A loop-borne tryptophan is the most distinctive residue at this site on [ribosomal protein bS18]-alanine N-acetyltransferase from Actinomycetes. Two tyrosines and many acidic side chains share the surface. The binder is a nanobody, numbered sequentially along its chain, and every edit is made in it. All structures and binding changes here are computed, not measured in the lab.

Target: MNIRDAEPADLDAIWEIERAVFGAEAWSREMMREELHADHRRYVVLVDEADEVRGYAGLLVIGDESDIQTIAVDPGTRGGGCGRALMNTLLDTAAERGATQTFLEVRADKPVPRALYASLGFAEIGIRPRYYQPDDVDAIVMRLDMKERR

Starting nanobody: QVQLVESGGGSVQAGGSLRLSCAASGRTISEYSVAWFRQAPGKERENVAVIREDGSSLYYAESVKGRFTISRDNAKNTVYLQMNSLKPEDTAVYYCAAFGRFRRRPPSGGSTLYWGQGTQVTVSS

This is the structural model for those sequences.
């Protein structure tokens, strides 16, 4: 497994994973396309030895703050620290671009991602009540002070 | 979809002040972080200030610290940039941009970053 910059040709593979992982919450194909070409972002893909896309993640950096826009690993590929590798790639980029804080939002009912983010040094700082629809699930807002990154 | 309109630009002598407004329509600005950017001729667009949706984090570029103040008035659906002690190097087109943490809501015409059309600020010596 290797991580490289996302390319326009990766769009359909990324969007297939987006739909499989996020279902009704998935971004549209057009929104994903715009993100891949947009300023102030970095999107990366996790690829196997055949250069097949198995995961992706995206970062937005504005000022000294950054946001993890999305992160997903193909369900058939999960395990082996793929989520951590994607996160570390984005956090390295955030640090290079001068971010002192990184934010993300995660479903309250997803303990594995929450544990991963906590292990990287993210702290829960708030809740957006009933944010994810139609499931009516809270979003947990997490913040990493980049000096406290683990 | 949120639409942003900047106003308050104009010409001013060095040392003067201007207040820029970023008025939002379509959605409430209270759910967005808002950034001011500027672009001088021949330069890349640079971020000068950021305010989060709850006002809990403020950021200023080093070149404007102590002179510029970003604020929000959610009742008026507007974000402001107060620019004091203006210098010729502050001359640029100023843009507001709204960005939010709404990435998981169904994207009916959505984007992760919305731009205004810009307002010109010119500071003469």
């Amino acid at each position: 497994m290797n991580i490289r910059d996302a390319e326009p040709a990766d769009l359909d593979a990324i969007w297939e994973i987006e739909r499989a992982v996020f279902g009704a919450e998935a971004w549209s194909r057009e929104m994903m396309r715009e993100e891949l070409h947009a300023d102030h972002r970095r999107y990366v893909v996790l690829v196997d030895e055949a250069d097949e896309v198995r995961g992706y993640a995206g970062l937005l950096v504005i000022g000294d703050e950054s946001d993890i826009q999305t992160i997903a690993v193909d369900p058939g590929t999960r395990g082996g620290g793929c989520g951590r590798a994607l996160m570390n790639t984005l956090l390295d980029t955030a640090a290079e671009r001068g971010a002192t804080q990184t934010f993300l939002e995660v479903r309250a009912d997803k303990p594995v991602p929450r544990a991963l983010y906590a292990s990287l040094g993210f702290a829960e700082i708030g809740i957006r009540p009933r944010y994810y629809q139609p499931d009516d699930v809270d979003a947990i807002v997490m913040r990493l002070d980049m000096k406290e990154r683990r | 979809q949120v639409q942003l309109v900047e106003s308050g630009g104009g010409s001013v002598q060095a040392g003067g002040s201007l207040r820029l407004s970023c008025a939002a329509s379509g959605r409430t600005i209270s759910e967005y972080s808002v950034a001011w950017f500027r672009q001088a001729p021949g330069k890349e667009r640079e971020n000068v200030a950021v305010i989060r949706e709850d006002g809990s984090s403020l950021y200023y570029a080093e070149s404007v610290k102590g002179r510029f103040t970003i604020s929000r008035d959610n009742a008026k659906n507007t974000v402001y940039l107060q620019m004091n002690s203006l210098k010729p190097e502050d001359t640029a087109v100023y843009y507001c941009a709204a960005f939010g943490r709404f990435r998981r809501r169904p994207p009916s015409g959505g984007s992760t970053l919305y731009w205004g059309q810009g307002t010109q600020v010119t500071v003469s010596s």

## Candidate 1

P106E and L113E, both in CDR3, have a positive predicted effect. Position 113 goes from packing against target R41 to forming a salt bridge with it, a natural pairing, while 106 has no steady contact before or after. The pose also shifts, and binder R52 and G100 reach target D67 and Q69, so the credit is hard to assign. Both edits carry forward.

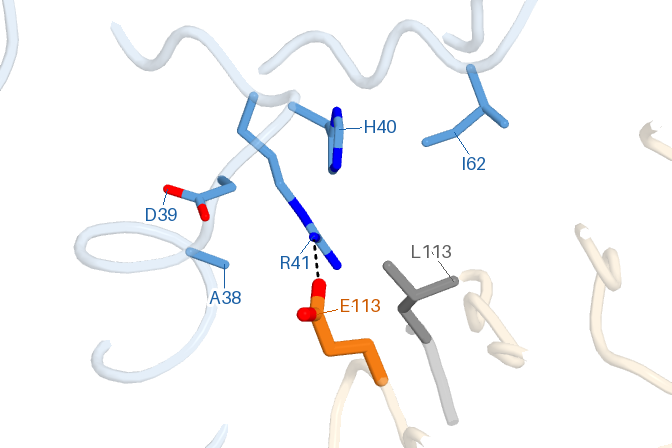
L113E near target H40, R41 and I62, with the old side chain gray, the new one orange and target residues blue. Dashes in these pictures mark polar contacts in a single prediction; the text counts only contacts that most of the models share.

## Candidate 2

R103W and R104D in CDR3 are computed to be unfavorable. The new tryptophan packs on target W27, which the arginine only grazed, but the aspartate loses the packing on target Y131. Trading two positive charges for a negative one may suit this acidic surface poorly.

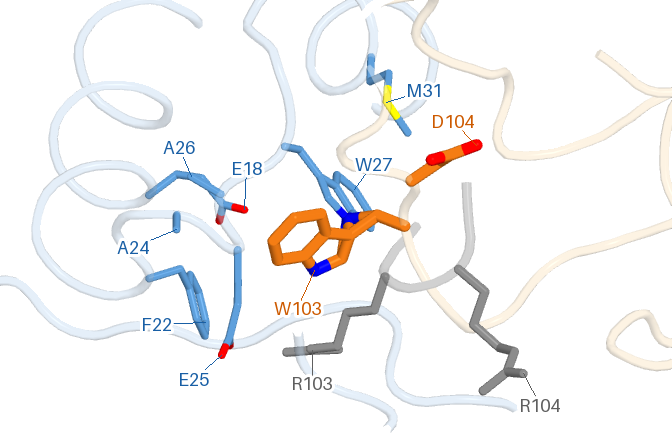
R103W and R104D near target E18, F22 and W27.

## Candidate 3

With R52K in CDR2 and S111K in CDR3, the nanobody is expected to be a much weaker binder. Lysine 52 keeps the salt bridge to target E65 but lacks arginine's contacts with target D67 and F103. Lysine 111 gives up serine's hydrogen bond to target E34. Either loss could matter.

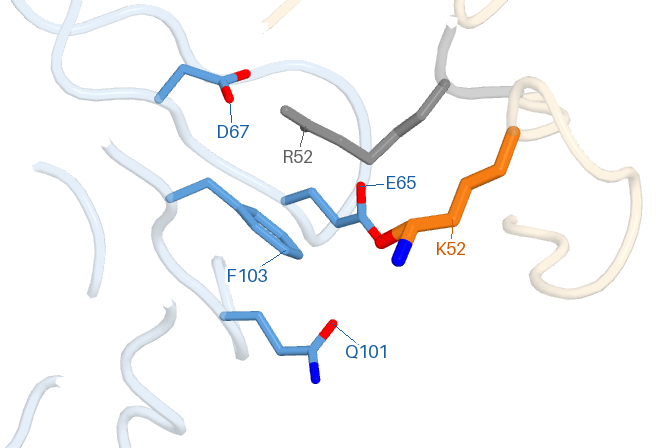
R52K beside target E65, D67 and F103.

## Candidate 4

R52P and R104S are expected to hurt. Proline still packs on target E65 but cannot make the salt bridges to it and D67, and the short serine only brushes target W27 and Y131. The pose shifts, and hydrogen bonds from binder S57, G100 and T112 disappear.

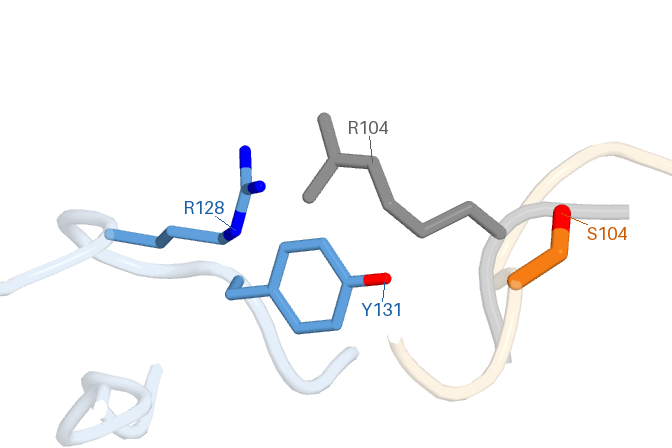
R104S with target R128 and Y131.

## Candidate 5

For Y59K in CDR2 and R105S in CDR3, the predicted effect is strongly negative. The tyrosine lay against target G63 and D64; lysine moves to D64 and E65 and hydrogen-bonds to target Q101. Binder position 105 has no steady contact either way, so suspicion falls on the lost ring.

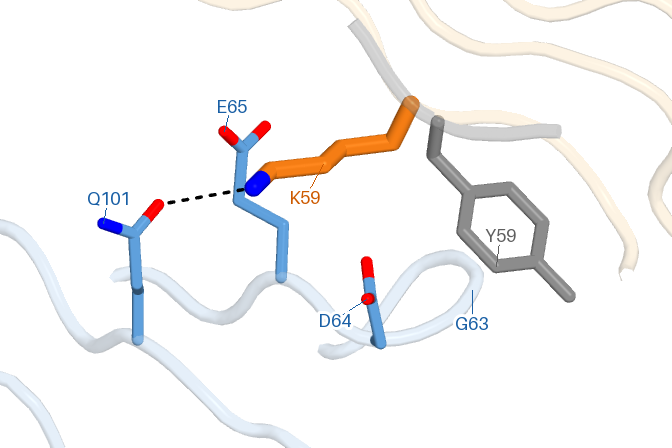
Y59K among target G63, D64, E65 and Q101.

## Candidate 6

E53V in CDR2 and F99L in CDR3 give what is expected to be a weaker binder. Valine removes a like-charge approach to target E105, but also a salt bridge to target R128. Phenylalanine spanned target H40, L60 and I62, whereas leucine reaches only I62, probably covering too little of that patch.

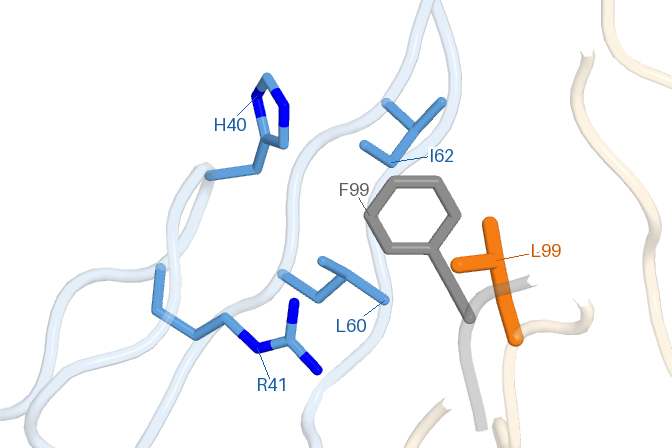
F99L against target H40, L60 and I62.

## Candidate 7

The CDR2 pair S57A and L58E is computed to be unfavorable. Alanine lacks the hydroxyl that hydrogen-bonded to target E65. Position 58 has no steady contact in either form, though an added negative charge could be unwelcome near this acidic region.

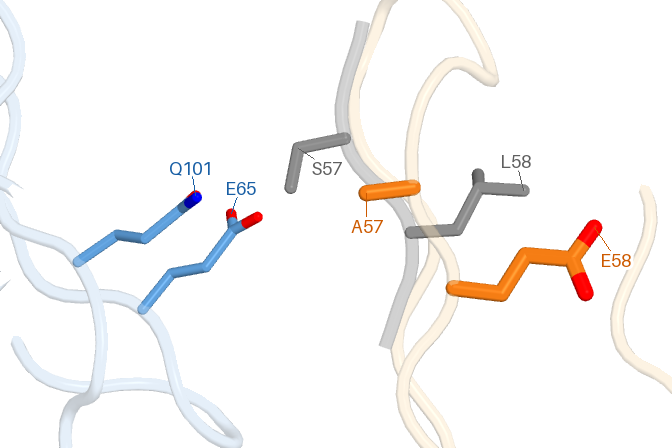
S57A and L58E near target E65 and Q101.

## Candidate 8

Y59F with R104G leaves predicted binding about the same as in the best design so far. Phenylalanine preserves the packing on target G63 and D64, suggesting that the hydroxyl is dispensable. Glycine loses arginine's packing on target Y131 at no evident cost, so that loss alone may not explain the earlier results at 104.

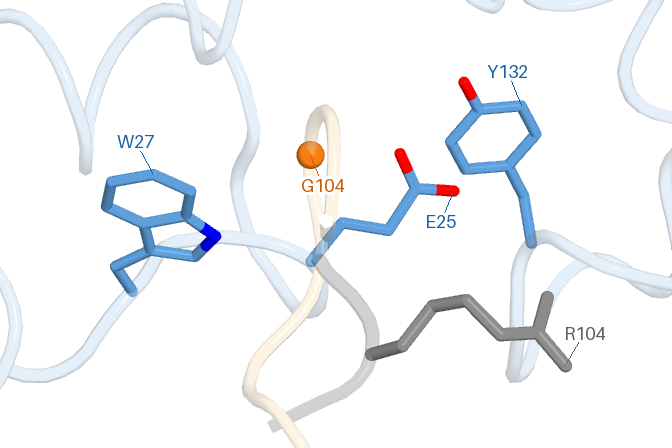
R104G near target E25, W27 and Y132, with the old binder laid onto the new pose.

## Candidate 9

T112S and E113I in CDR3 are computed to be roughly neutral. Serine loses threonine's packing on target M31 and E35 but hydrogen-bonds to E35 and R41. Isoleucine replaces the salt bridge to target R41 with packing on R41 and L60, so a charge at 113 seems optional. Neither edit is kept.

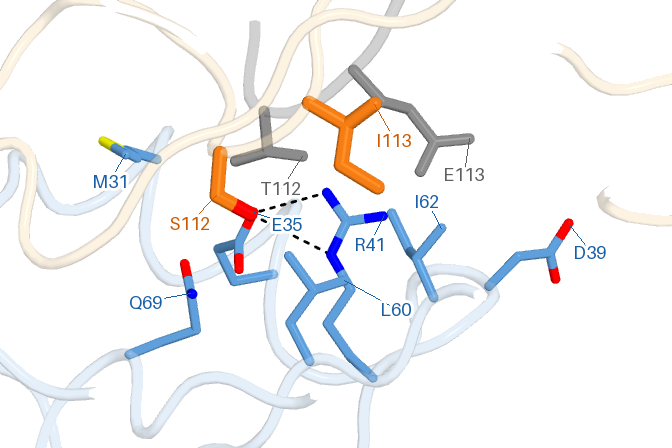
T112S and E113I with target M31, E35, R41 and L60.

## Candidate 10

F99Y and S111P are expected to hurt badly. Tyrosine holds target L60 and I62 but loses H40, and proline cannot supply serine's hydrogen bond to target E34. The pose shifts, with binder R52 losing target D67. This is another large predicted drop involving S111, again alongside a second edit.

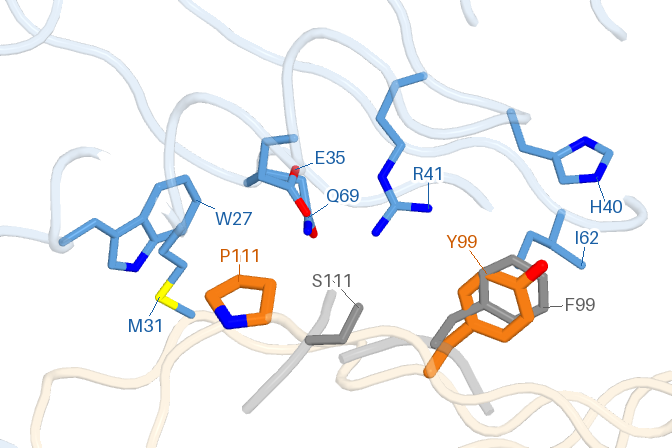
F99Y and S111P near target M31, H40 and I62.

## Candidate 11

Y59V, paired with R101G in CDR3, is computed to be highly unfavorable. Valine packs on target E65 instead of G63 and D64. Glycine gives up arginine's packing and salt bridge with target D67, and relieving a like-charge approach to target R128 apparently does not compensate.

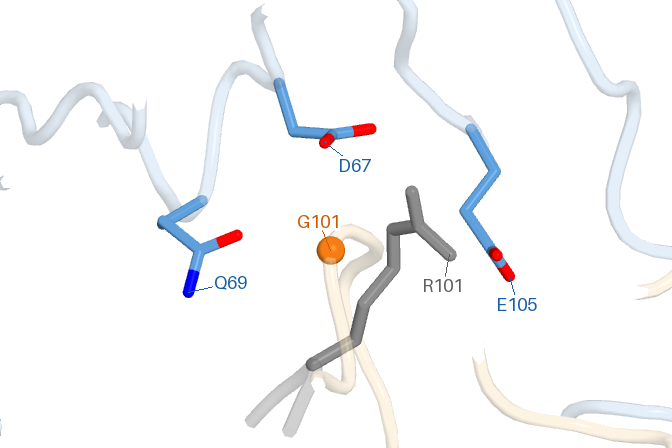
R101G with target D67, Q69 and E105.

## Candidate 12

E31D in CDR1 and R52Y are expected to help. Position 52 gives up its salt bridges to target E65 and D67, but the tyrosine hydrogen-bonds to D64 and to the backbone of target I62, D64 and E65, a network the lysine and proline did not form. Binder R101 picks up the E65 salt bridge, and binder F102 packs on target E105 and R128. Binder position 31 has no steady contact before or after, so tyrosine is the likelier cause. The pair joins the best design so far.

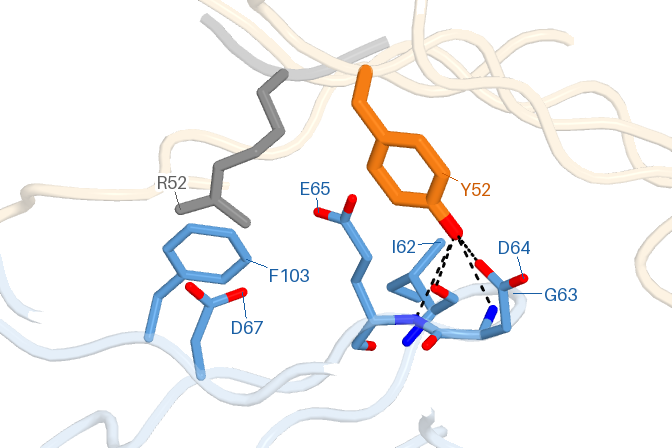
R52Y beside target I62, D64, E65 and D67.

## Candidate 13

Adding E53P and R103L makes what is expected to be a stronger binder. Position 53 now has no steady contact as either residue. At 103, arginine's packing on target W27 and salt bridge to target E35 give way to a backbone hydrogen bond with target Y131. Binder P107 settles against target E25 and W27, and binder D31 pairs with target R128. The gain may come from how the loops sit more than from the leucine side chain. Both edits carry forward.

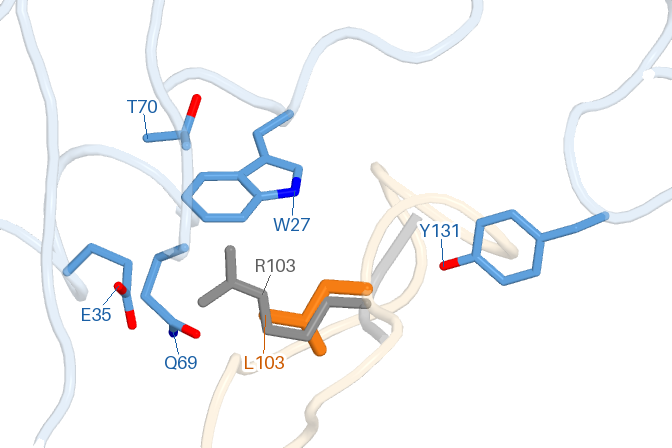
R103L with target W27, E35 and Y131.

## Candidate 14

R105G and T112S have essentially no predicted effect. Glycine loses arginine's packing on target Y131 but keeps the backbone hydrogen bond to it. Serine retains the hydrogen bonds to target E35 and R41 while releasing M31. Binder P107 also loses its contacts, so the preserved hydrogen bonds may matter more here. The best design so far stands.

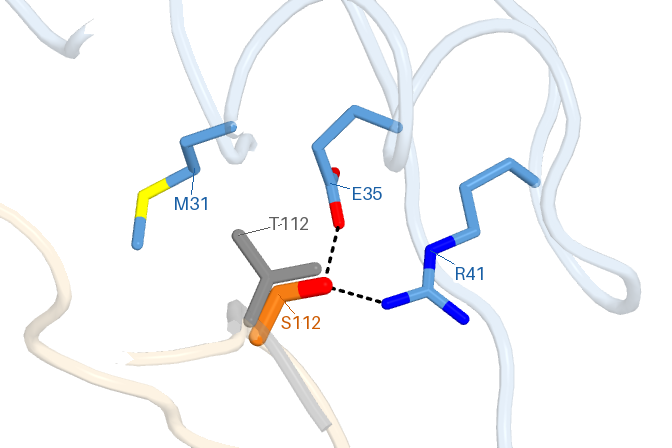
T112S beside target M31, E35 and R41.

## Candidate 15

With D31S and Y59N, the predicted effect is negative. Serine drops the salt bridge to target R128. Asparagine still packs on target G63 and D64, though with less surface to offer than a ring. Binder R104 also loses a backbone hydrogen bond to target Y131, and P107 its packing.

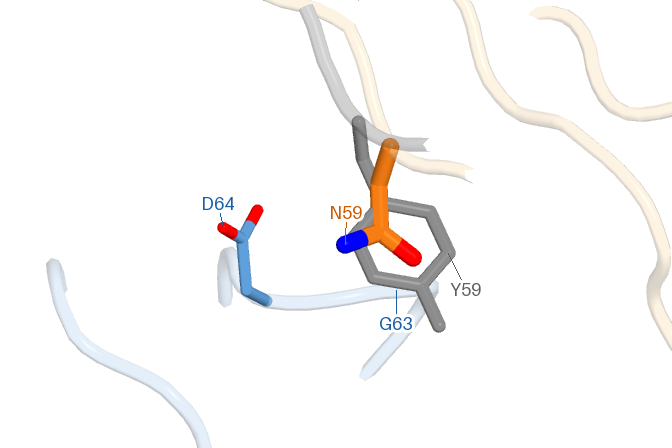
Y59N against target G63 and D64.

## What this target wants

The best design overall is candidate 13, carrying E31D, R52Y, E53P, R103L, P106E and L113E. It is predicted to bind much more strongly than the start, with a confidently modelled interface.

Final nanobody: QVQLVESGGGSVQAGGSLRLSCAASGRTISDYSVAWFRQAPGKERENVAVIYPDGSSLYYAESVKGRFTISRDNAKNTVYLQMNSLKPEDTAVYYCAAFGRFLRREPSGGSTEYWGQGTQVTVSS

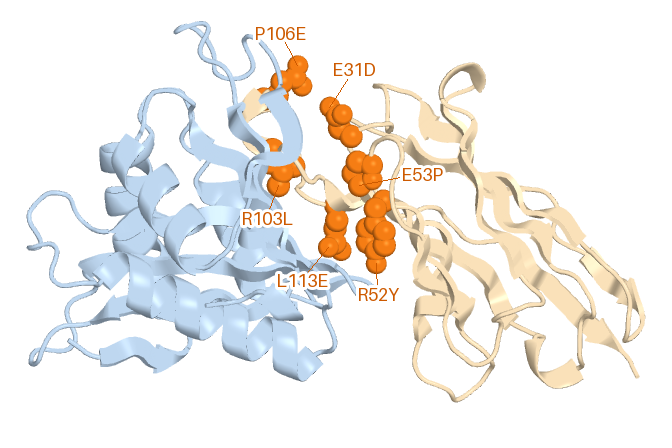
The whole final complex, with the target pale blue, the binder pale orange and side chains that differ from the start as orange spheres.

Edits came in pairs, so preferences at single positions are inferences. The predictions favor aromatic rings at three binder positions: tyrosine at 52 to hydrogen-bond along target I62 to E65, tyrosine or phenylalanine at 59 against target G63 and D64, and phenylalanine at 99 across target H40, L60 and I62. They also favor binder R101 facing target E65 and D67, D31 facing target R128, and small hydroxyl residues at 111 and 112 for target E34, E35 and R41.

In the final model, binder F102 through R105 hold target Y131 by backbone hydrogen bonds. Binder R104 also pairs with target E18 and packs among F22, W27, Y131 and Y132, although glycine was tolerated there in an earlier design. Position 105 accepts glycine, and 113 either glutamate or isoleucine.

The predictions argue against lysine or proline at 52 or 111, a nonaromatic residue at 59, leucine or tyrosine at 99, and glycine at 101.